Student: The target is a TfoX N-terminal domain-containing protein from Euzebya, with this sequence: MGEKGARLTADATARAEQLVEEWQPLGPVTSKKMFGGHGIFHDGSMFGMVDSKADVFLKARGEDSRVFEDAGSTKHGRMPYWSVPPTVADDEALLREWAQHAIDGIDR

The starting minibinder is: SEEEIIFEEIREFFNGPEGLKKLRQIAKEFQPEPSLESASIEEVIEVLRKAIKEGKITLENLKLMLLEAIFELDEEGEEEQ

Backbone model:
């Protein structure tokens, strides 16, 4: 299926809204537009991000980042946010497991 | 405009004393003199607006700096662990 038109901010917004809906089983997940991207929050704590290209990043620090490094994820600049490989990003159940991992890291 | 939307987000996310301090640090790169130590949030926004107009930074690059600053503020709040 091809693009429906806009691939820019509209694609990122649609992705953020999709993730908020799909991630409700993890608890109170919301999103907020932030400086051209979208922050993704669990119970008011940010654990994820969708950038302007609709790419998904998840927060991880220290040992929690090993899952991402082992999968070949790359860090977003100096922020503790890691890219999600396409094989994970395209698998709803697996992506939700990775999101739960990120949430567990911030809730401690 | 997108620029004005970003400035409104600055007011929302950097309105506390630690946020304003971080915002001043960002603006200092574009106006090192006179010092911005006591600048209000509106004064700092005007420094940023001028910097964009003068081509010292693009709006896209400013957005990246602001996003990084938000993460730094979040990290500072969690150091108590």
């Amino acid at each position: 299926m091809g693009e429906k038109g806009a691939r820019l901010t509209a694609d990122a917004t649609a992705r953020a809204e999709q993730l908020v809906e799909e991630w409700q089983p993890l608890g109170p997940v919301t999103s907020k537009k932030m400086f051209g991207g979208h922050g993704i929050f669990h119970d008011g704590s940010m654990f994820g991000m969708v950038d302007s290209k609709a790419d998904v990043f998840l927060k991880a620090r220290g040992e929690d980042s090993r899952v991402f490094e082992d999968a070949g994820s790359t860090k977003h600049g100096r922020m503790p946010y890691w890219s999600v490989p396409p094989t994970v990003a395209d698998d709803e159940a697996l992506l939700r497991e990775w999101a739960q991992h990120a949430i567990d890291g911030i809730d401690r | 405009s997108e620029e004005e939307i970003i400035f409104e987000e600055i007011r929302e996310f950097f309105n506390g004393p630690e946020g304003l301090k971080k915002l001043r640090q960002i603006a200092k790169e574009f106006q090192p003199e006179p010092s911005l130590e006591s600048a209000s949030i509106e004064e700092v926004i005007e420094v940023l607006r001028k910097a964009i107009k003068e081509g010292k930074i693009t709006l896209e690059n400013l957005k990246l700096m602001l996003l990084e600053a938000i993460f730094e503020l979040d990290e500072e709040g969690e150091e108590e662990q």

Where do they meet?

Tutor: The target's Phe35, on a loop, sits among binder residues Ile6, Glu9, Ile10, Phe13 and Phe14, in and just after helix 1, and Lys63, Leu66 and Ile70 of helix 4. Helix 4 also meets a hydrophobic target patch of Met46, Met49, Met79 and Tyr81, while acidic binder residues pair with the target's Lys32, Lys59 and Arg61. All structures and binding outcomes here are computed, with no experiment behind them. Each design mutates the best binder so far, the incumbent, and is compared with it.

Student: Is a design with isoleucine 10 to glutamate, phenylalanine 14 to lysine and leucine 66 to isoleucine better, worse or the same as the start?

Tutor: Worse, by prediction. All three original residues touch the target's Phe35, and the mutant has no reliable placement. Putting charges beside an aromatic ring that had hydrophobic cover is a plausible cause, though no mutation is isolated.

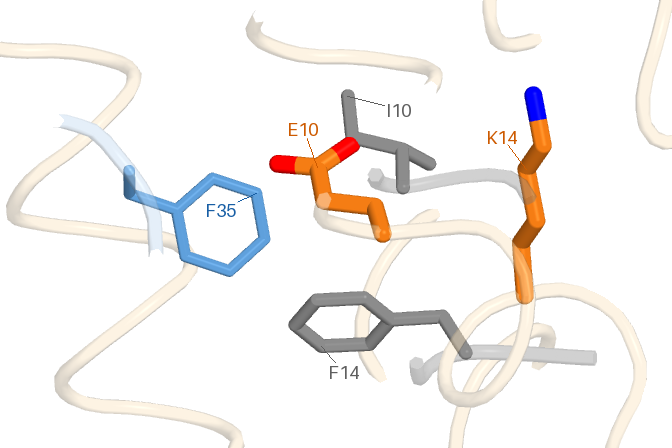
Isoleucine 10 to glutamate and phenylalanine 14 to lysine, overlaid on the earlier pose, with old side chains gray, new ones orange and target Phe35 blue. Dashes in these pictures mark polar contacts in a single prediction; the text counts only contacts that most of the models share.

Student: Does glutamate 9 to alanine make a stronger binder?

Tutor: No, it is predicted to be weaker. Glu9 lies against the target's Phe35 and hydrogen-bonds to its backbone. Alanine's side chain cannot make that bond, which may be why the binding mode becomes uncertain.

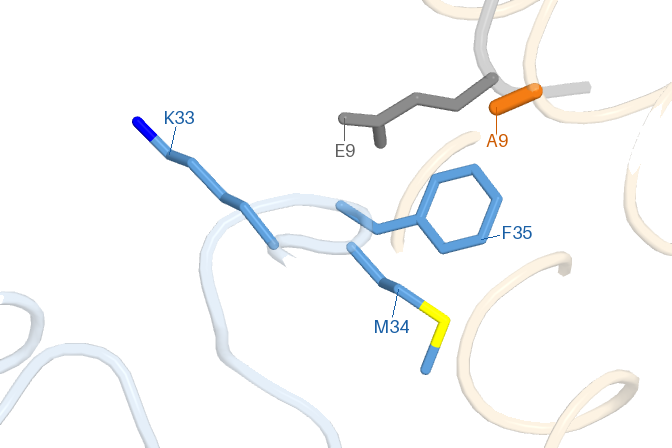
Glutamate 9 to alanine, with target Lys33, Met34 and Phe35.

Student: I only want mutations that improve binding. Do isoleucine 70 to leucine, aspartate 74 to methionine and glutamate 80 to asparagine qualify?

Tutor: They qualify; predicted binding rises sharply, and this becomes the incumbent. Leu70 reaches the target's Met34 as well as Phe35. Position 74 trades a salt bridge with target Lys59 for packing against Phe41 and Met46, suggesting that this spot suits a hydrophobic side chain. Position 80 makes no lasting contact either way. Elsewhere, the binder's Glu68 gains a hydrogen bond to the target's Arg78 backbone and contact with Met79. The credit belongs to the set.

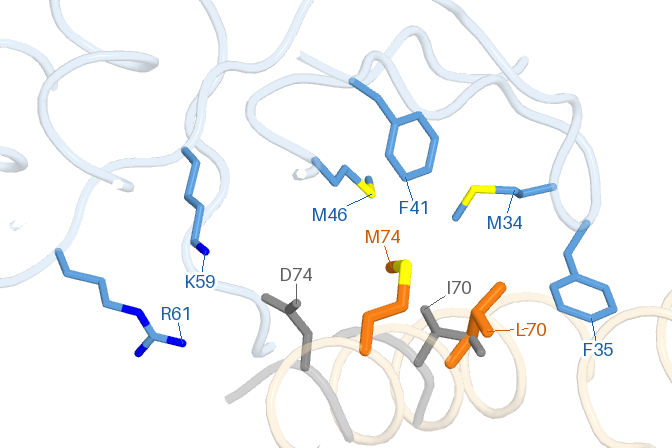
Isoleucine 70 to leucine and aspartate 74 to methionine, with target Met34, Phe35, Phe41, Met46 and Lys59.

Student: Would you expect glutamine 25 to lysine, leucine 67 to threonine and phenylalanine 71 to tyrosine to help?

Tutor: Yes, they should help, and all are carried forward. Tyr71 keeps the ring against the target's Met79, Pro80 and Tyr81, loses contact with Lys59 and adds a hydrogen bond to Arg61. Thr67 touches target Met79 as leucine did, and position 25, in helix 2, stays off the interface. The new hydroxyl on the ring may contribute, but it does not arrive alone.

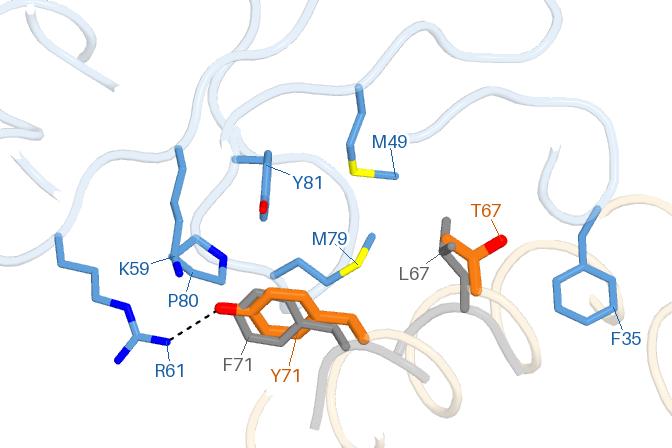
Phenylalanine 71 to tyrosine and leucine 67 to threonine, with target Arg61, Met79, Pro80 and Tyr81.

Student: How would leucine 66 to methionine, leucine 70 to valine and tyrosine 71 to phenylalanine change engagement?

Tutor: They greatly weaken modelled engagement. Positions 66 and 70 keep their partners, but Phe71 lacks the bond to target Arg61 and shifts toward Met34, Met46, Met49 and His76. The binder's Thr67 leaves target Met79, and its Glu68 loses the backbone bond to target Arg78. Helix 4 may be seated less well despite the ring's new neighbours.

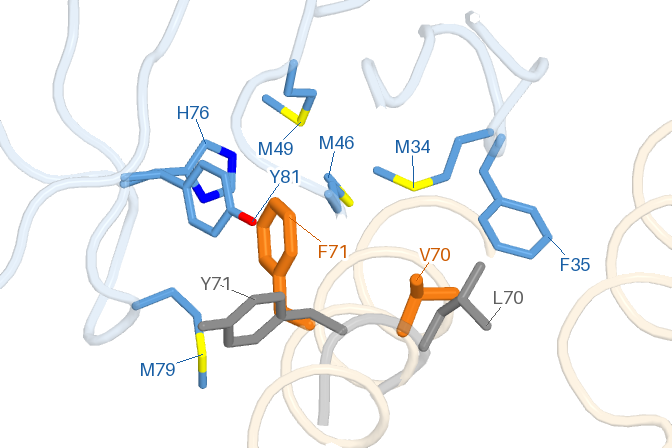
Tyrosine 71 to phenylalanine and leucine 70 to valine, with target Met34, Phe35, Met46, Met49 and His76.

Student: Is phenylalanine 14 to methionine, with lysine 63 to phenylalanine and methionine 74 to serine, better, worse or the same?

Tutor: Far worse in the prediction, with no dependable pose. Phe14 and Lys63 flank the target's Phe35, and Met74 rests on its Phe41. A ring at 63 might crowd the loop, while serine is probably too small and polar to replace methionine.

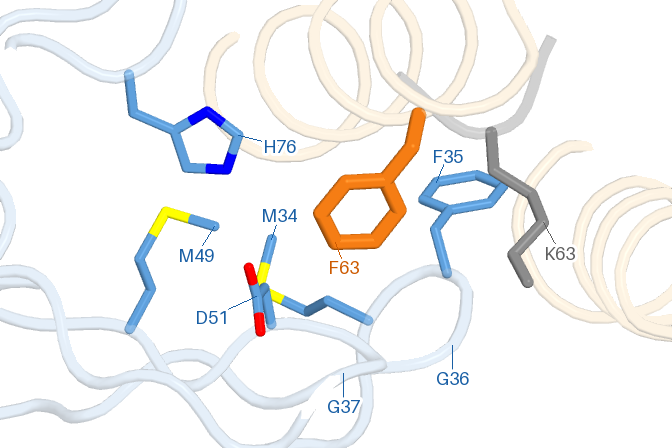
Lysine 63 to phenylalanine, with target Met34, Phe35, Gly36 and Met49.

Student: Do glutamate 68 to aspartate, tyrosine 71 to phenylalanine and glutamate 78 to valine give a stronger binder?

Tutor: No, the expected binding is much weaker. Glu68 holds the target's Arg78 by a salt bridge and a backbone hydrogen bond, whereas the shorter Asp68 only grazes target Met79. Phe71 loses target Arg61 and Pro80, and Val78 gives up a faint contact. Reach seems to matter at 68, since the charge is unchanged.

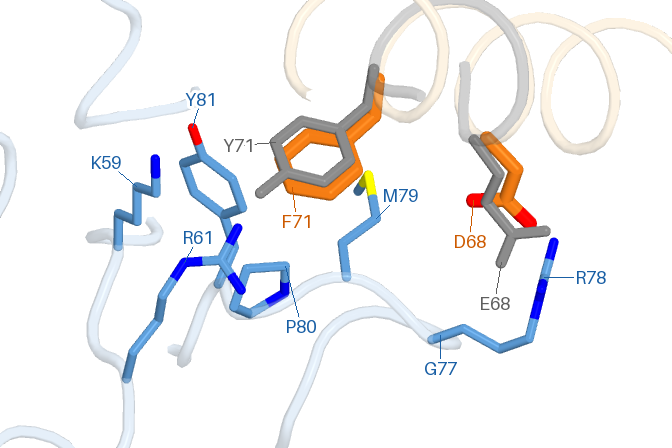
Tyrosine 71 to phenylalanine and glutamate 68 to aspartate, with target Arg61, Arg78, Met79 and Tyr81.

Student: Do glutamate 29 to glutamine, alanine 51 to leucine and isoleucine 52 to leucine qualify as an improvement?

Tutor: They don't; computed binding goes down. These positions in helices 2 and 3 have no persistent target contact before or after, so the contacts don't explain the loss.

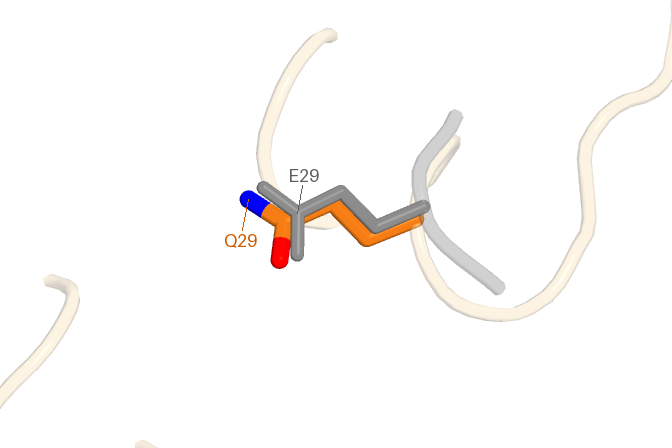
Glutamate 29 to glutamine, with no target residue near enough to draw.

Student: Should glutamate 9 to aspartate, glutamate 12 to aspartate and glutamate 68 to lysine help?

Tutor: No, they should hinder engagement severely, and no trustworthy pose emerges. The glutamates engage the target's Phe35 backbone, Lys32 and Arg78, respectively. Shortening the first two may put their partners out of reach, and lysine would be expected to repel arginine.

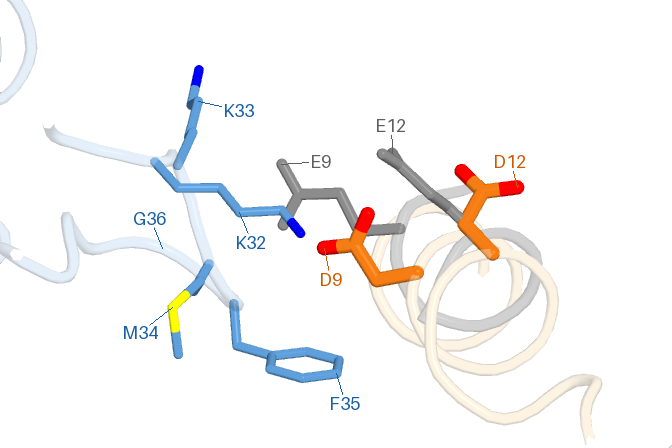
Glutamate 9 to aspartate and glutamate 12 to aspartate, with target Lys32 through Gly36.

Student: How would glutamate 60 to isoleucine change engagement?

Tutor: It sharply weakens predicted engagement. Glu60, in helix 4, only brushes the target's Ser52, yet the mutant cannot be placed with confidence. So light a contact doesn't account for so large an effect.

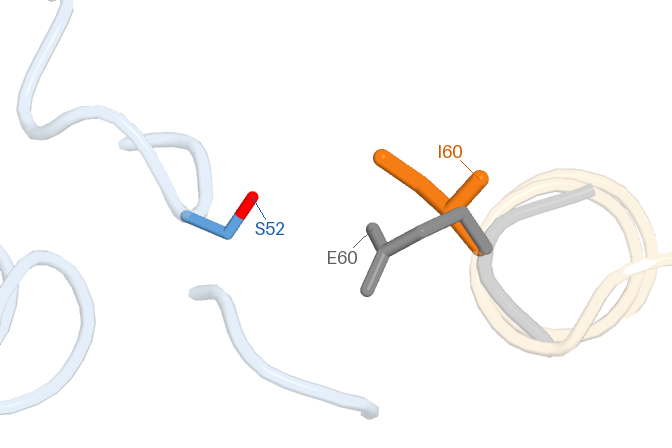
Glutamate 60 to isoleucine, overlaid on the earlier pose beside target Ser52.

Student: Is isoleucine 6 to threonine, with phenylalanine 13 to tyrosine and glutamine 31 to alanine, better, worse or the same?

Tutor: About the same by prediction, so the incumbent stays. Tyr13 keeps the target's Lys32 and Phe35, leaves Met34 and hydrogen-bonds to the Lys33 backbone. Thr6 still touches target Phe35, and loop position 31 has no steady partner. The binder's Met74 gains target Met34, while its Glu12 loses the salt bridge to target Lys32. Gains and losses may cancel.

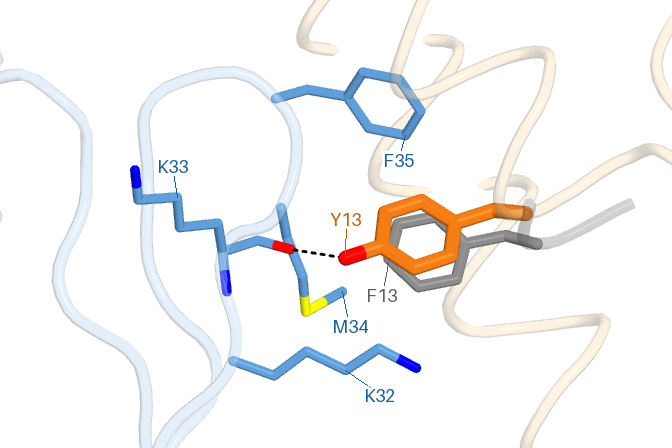
Phenylalanine 13 to tyrosine, with target Lys32, Lys33, Met34 and Phe35.

Student: Is the binder stronger with glutamate 12 to methionine, threonine 67 to asparagine and leucine 70 to isoleucine?

Tutor: No, it is modelled as much weaker. Met12 forfeits the salt bridge with target Lys32, and position 67 switches from target Met79 to Phe35. Ile70 keeps leucine's partners, though branching closer to the backbone may alter the fit. Any of these could contribute.

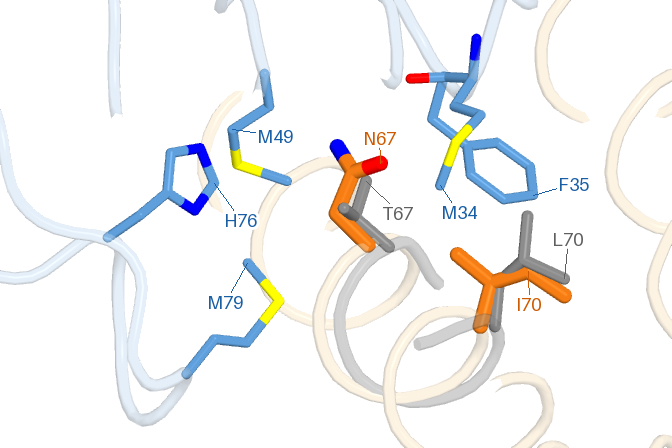
Threonine 67 to asparagine and leucine 70 to isoleucine, with target Met34, Phe35 and Met79.

Student: Does phenylalanine 13 to tyrosine qualify on its own?

Tutor: It qualifies; predicted binding goes up, giving a new incumbent. The ring stays against the target's Lys32 and Phe35, and the hydroxyl bonds to the Lys33 backbone. The binder's Leu64 also gains contact with target Gly77. This apparently outweighs losing the ring's contact with target Met34 and the binder's Glu12 salt bridge. It also suggests that Thr6, Ala31 or both offset the benefit earlier.

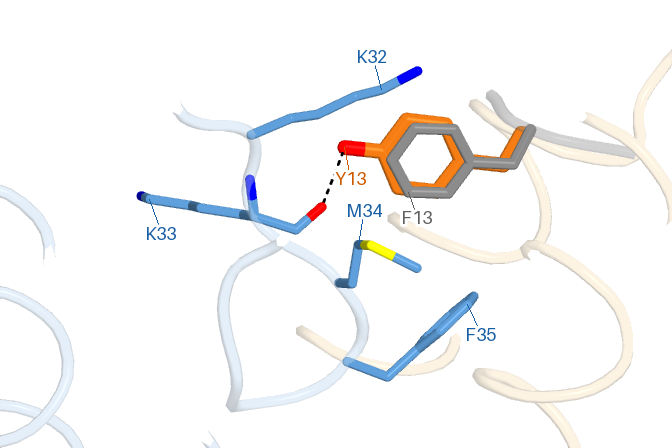
Phenylalanine 13 to tyrosine, beside target Lys32 through Phe35.

Student: Would you expect isoleucine 6 to threonine, lysine 21 to arginine and valine 47 to alanine to help?

Tutor: No, they should hinder engagement. Thr6 still meets the target's Phe35, but offers less hydrophobic surface, and the binder's Leu64 loses target Gly77. Positions 21 and 47 lie off the interface, so any effect of theirs is presumably indirect.

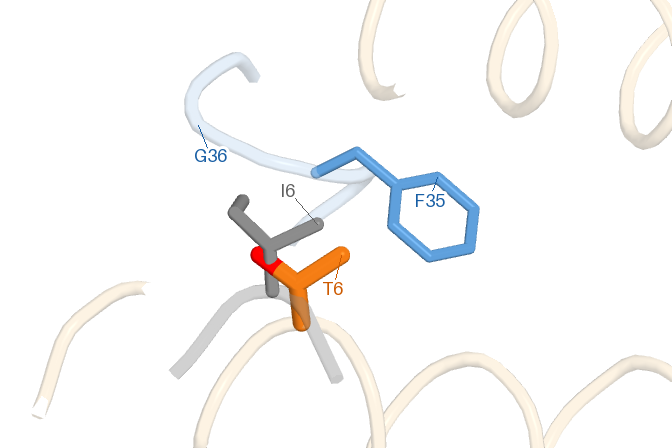
Isoleucine 6 to threonine, with target Phe35 and Gly36.

Student: What would leucine 66 to aspartate do to engagement?

Tutor: It is predicted to weaken it drastically, leaving no convincing pose. Leu66 helps enclose the target's Phe35, and burying a carboxylate there would probably cost hydration with nothing in return.

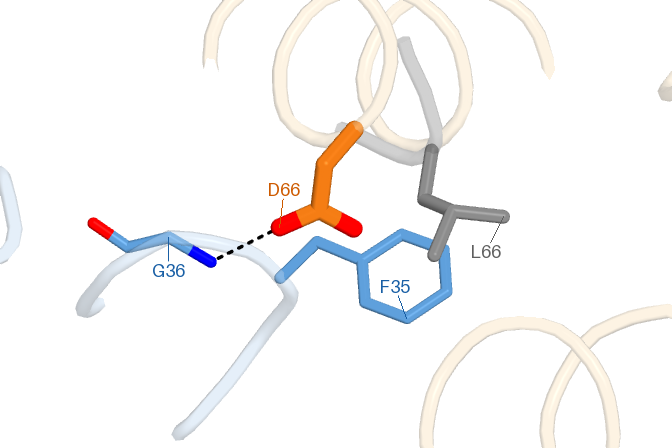
Leucine 66 to aspartate, with target Phe35 and Gly36.

Student: Is isoleucine 6 to threonine, with asparagine 15 to glycine and glycine 77 to glutamate, better, worse or the same?

Tutor: Worse, as computed. Again Thr6 keeps the target's Phe35 while Leu64 loses its target contact. Binder positions 15 and 77 have no stable partners either way. The recurrence casts suspicion on threonine, without isolating it.

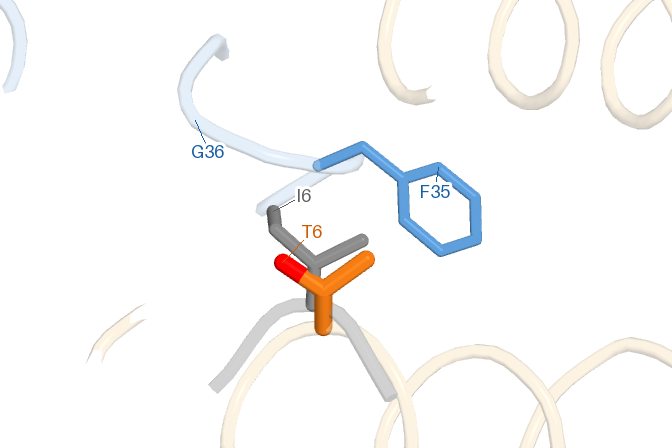
Isoleucine 6 to threonine, beside target Phe35 and Gly36.

Student: Do tyrosine 13 to phenylalanine, glutamine 31 to serine and glutamate 68 to methionine make a stronger binder?

Tutor: No, a far weaker one by prediction, with its placement unresolved. Phe13 cannot bond to the target's Lys33 backbone, and Met68 cannot form a salt bridge with its Arg78. Earlier incumbents dock with Phe13, and Gln31 has no steady contact, so position 68 is the likeliest cause of the larger drop.

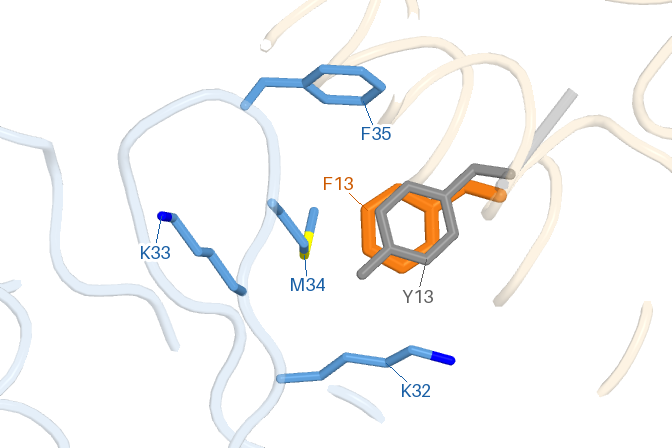
Tyrosine 13 to phenylalanine, with target Lys32, Lys33, Met34 and Phe35.

Student: Do isoleucine 6 to threonine, tyrosine 71 to aspartate and glutamate 78 to lysine qualify as an improvement?

Tutor: They don't; predicted binding falls steeply, and no reliable pose remains. Aspartate removes the ring lying on the target's Met79, Pro80 and Tyr81, plausibly the main loss. Ile6 also covers target Phe35 and Glu78 skims target Gly44 and Ser45, so those mutations may add to it.

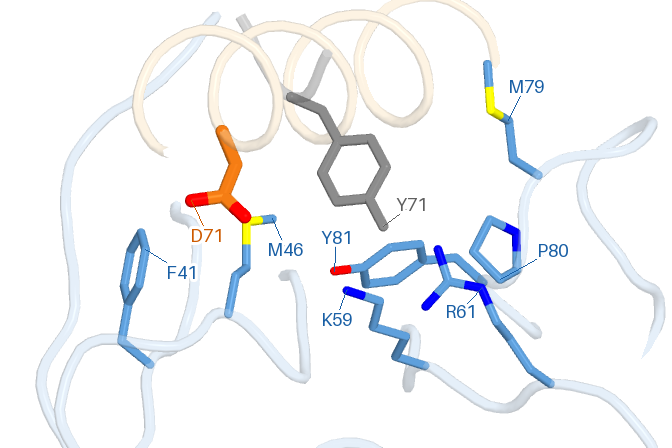
Tyrosine 71 to aspartate, with target Arg61, Met79, Pro80 and Tyr81.

Student: Which design is best overall?

Tutor: The incumbent carrying Tyr13, Lys25, Thr67, Leu70, Tyr71, Met74 and Asn80. It has a confidently modelled interface and is predicted to bind far better than the start. Its sequence is: SEEEIIFEEIREYFNGPEGLKKLRKIAKEFQPEPSLESASIEEVIEVLRKAIKEGKITLENLKLMLTEALYELMEEGEENQ

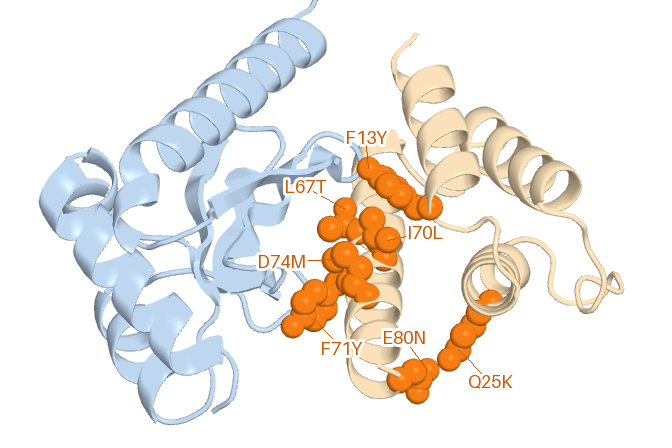
The whole final complex, with the target pale blue, the binder pale orange and side chains that differ from the start as orange spheres.

Student: What does this target want from a binder?

Tutor: The predictions favor a largely hydrophobic pocket around the target's Phe35, built from binder Ile6, Ile10, Tyr13, Phe14, Leu66 and Leu70, with Lys63 alongside. They also favor side chains that reach the target's backbone: Glu9 to target Phe35, Tyr13 to target Lys33, and Glu68 to target Arg78, where it also forms a salt bridge.

Along helix 4, the favored combination has Thr67 on target Met79, Tyr71 on target Met79, Pro80 and Tyr81, and hydrophobic Met74 on target Met34 and Phe41. Tyr71's bond to target Arg61 is absent from the final model, so its packing is the more consistent feature.

Single mutations argue against alanine at 9, aspartate at 66 and, for unclear reasons, isoleucine at 60. Less directly, grouped mutations argue against charges at 10 and 14, threonine at 6, valine or isoleucine at 70, serine at 74, and replacing Glu68 or Tyr71.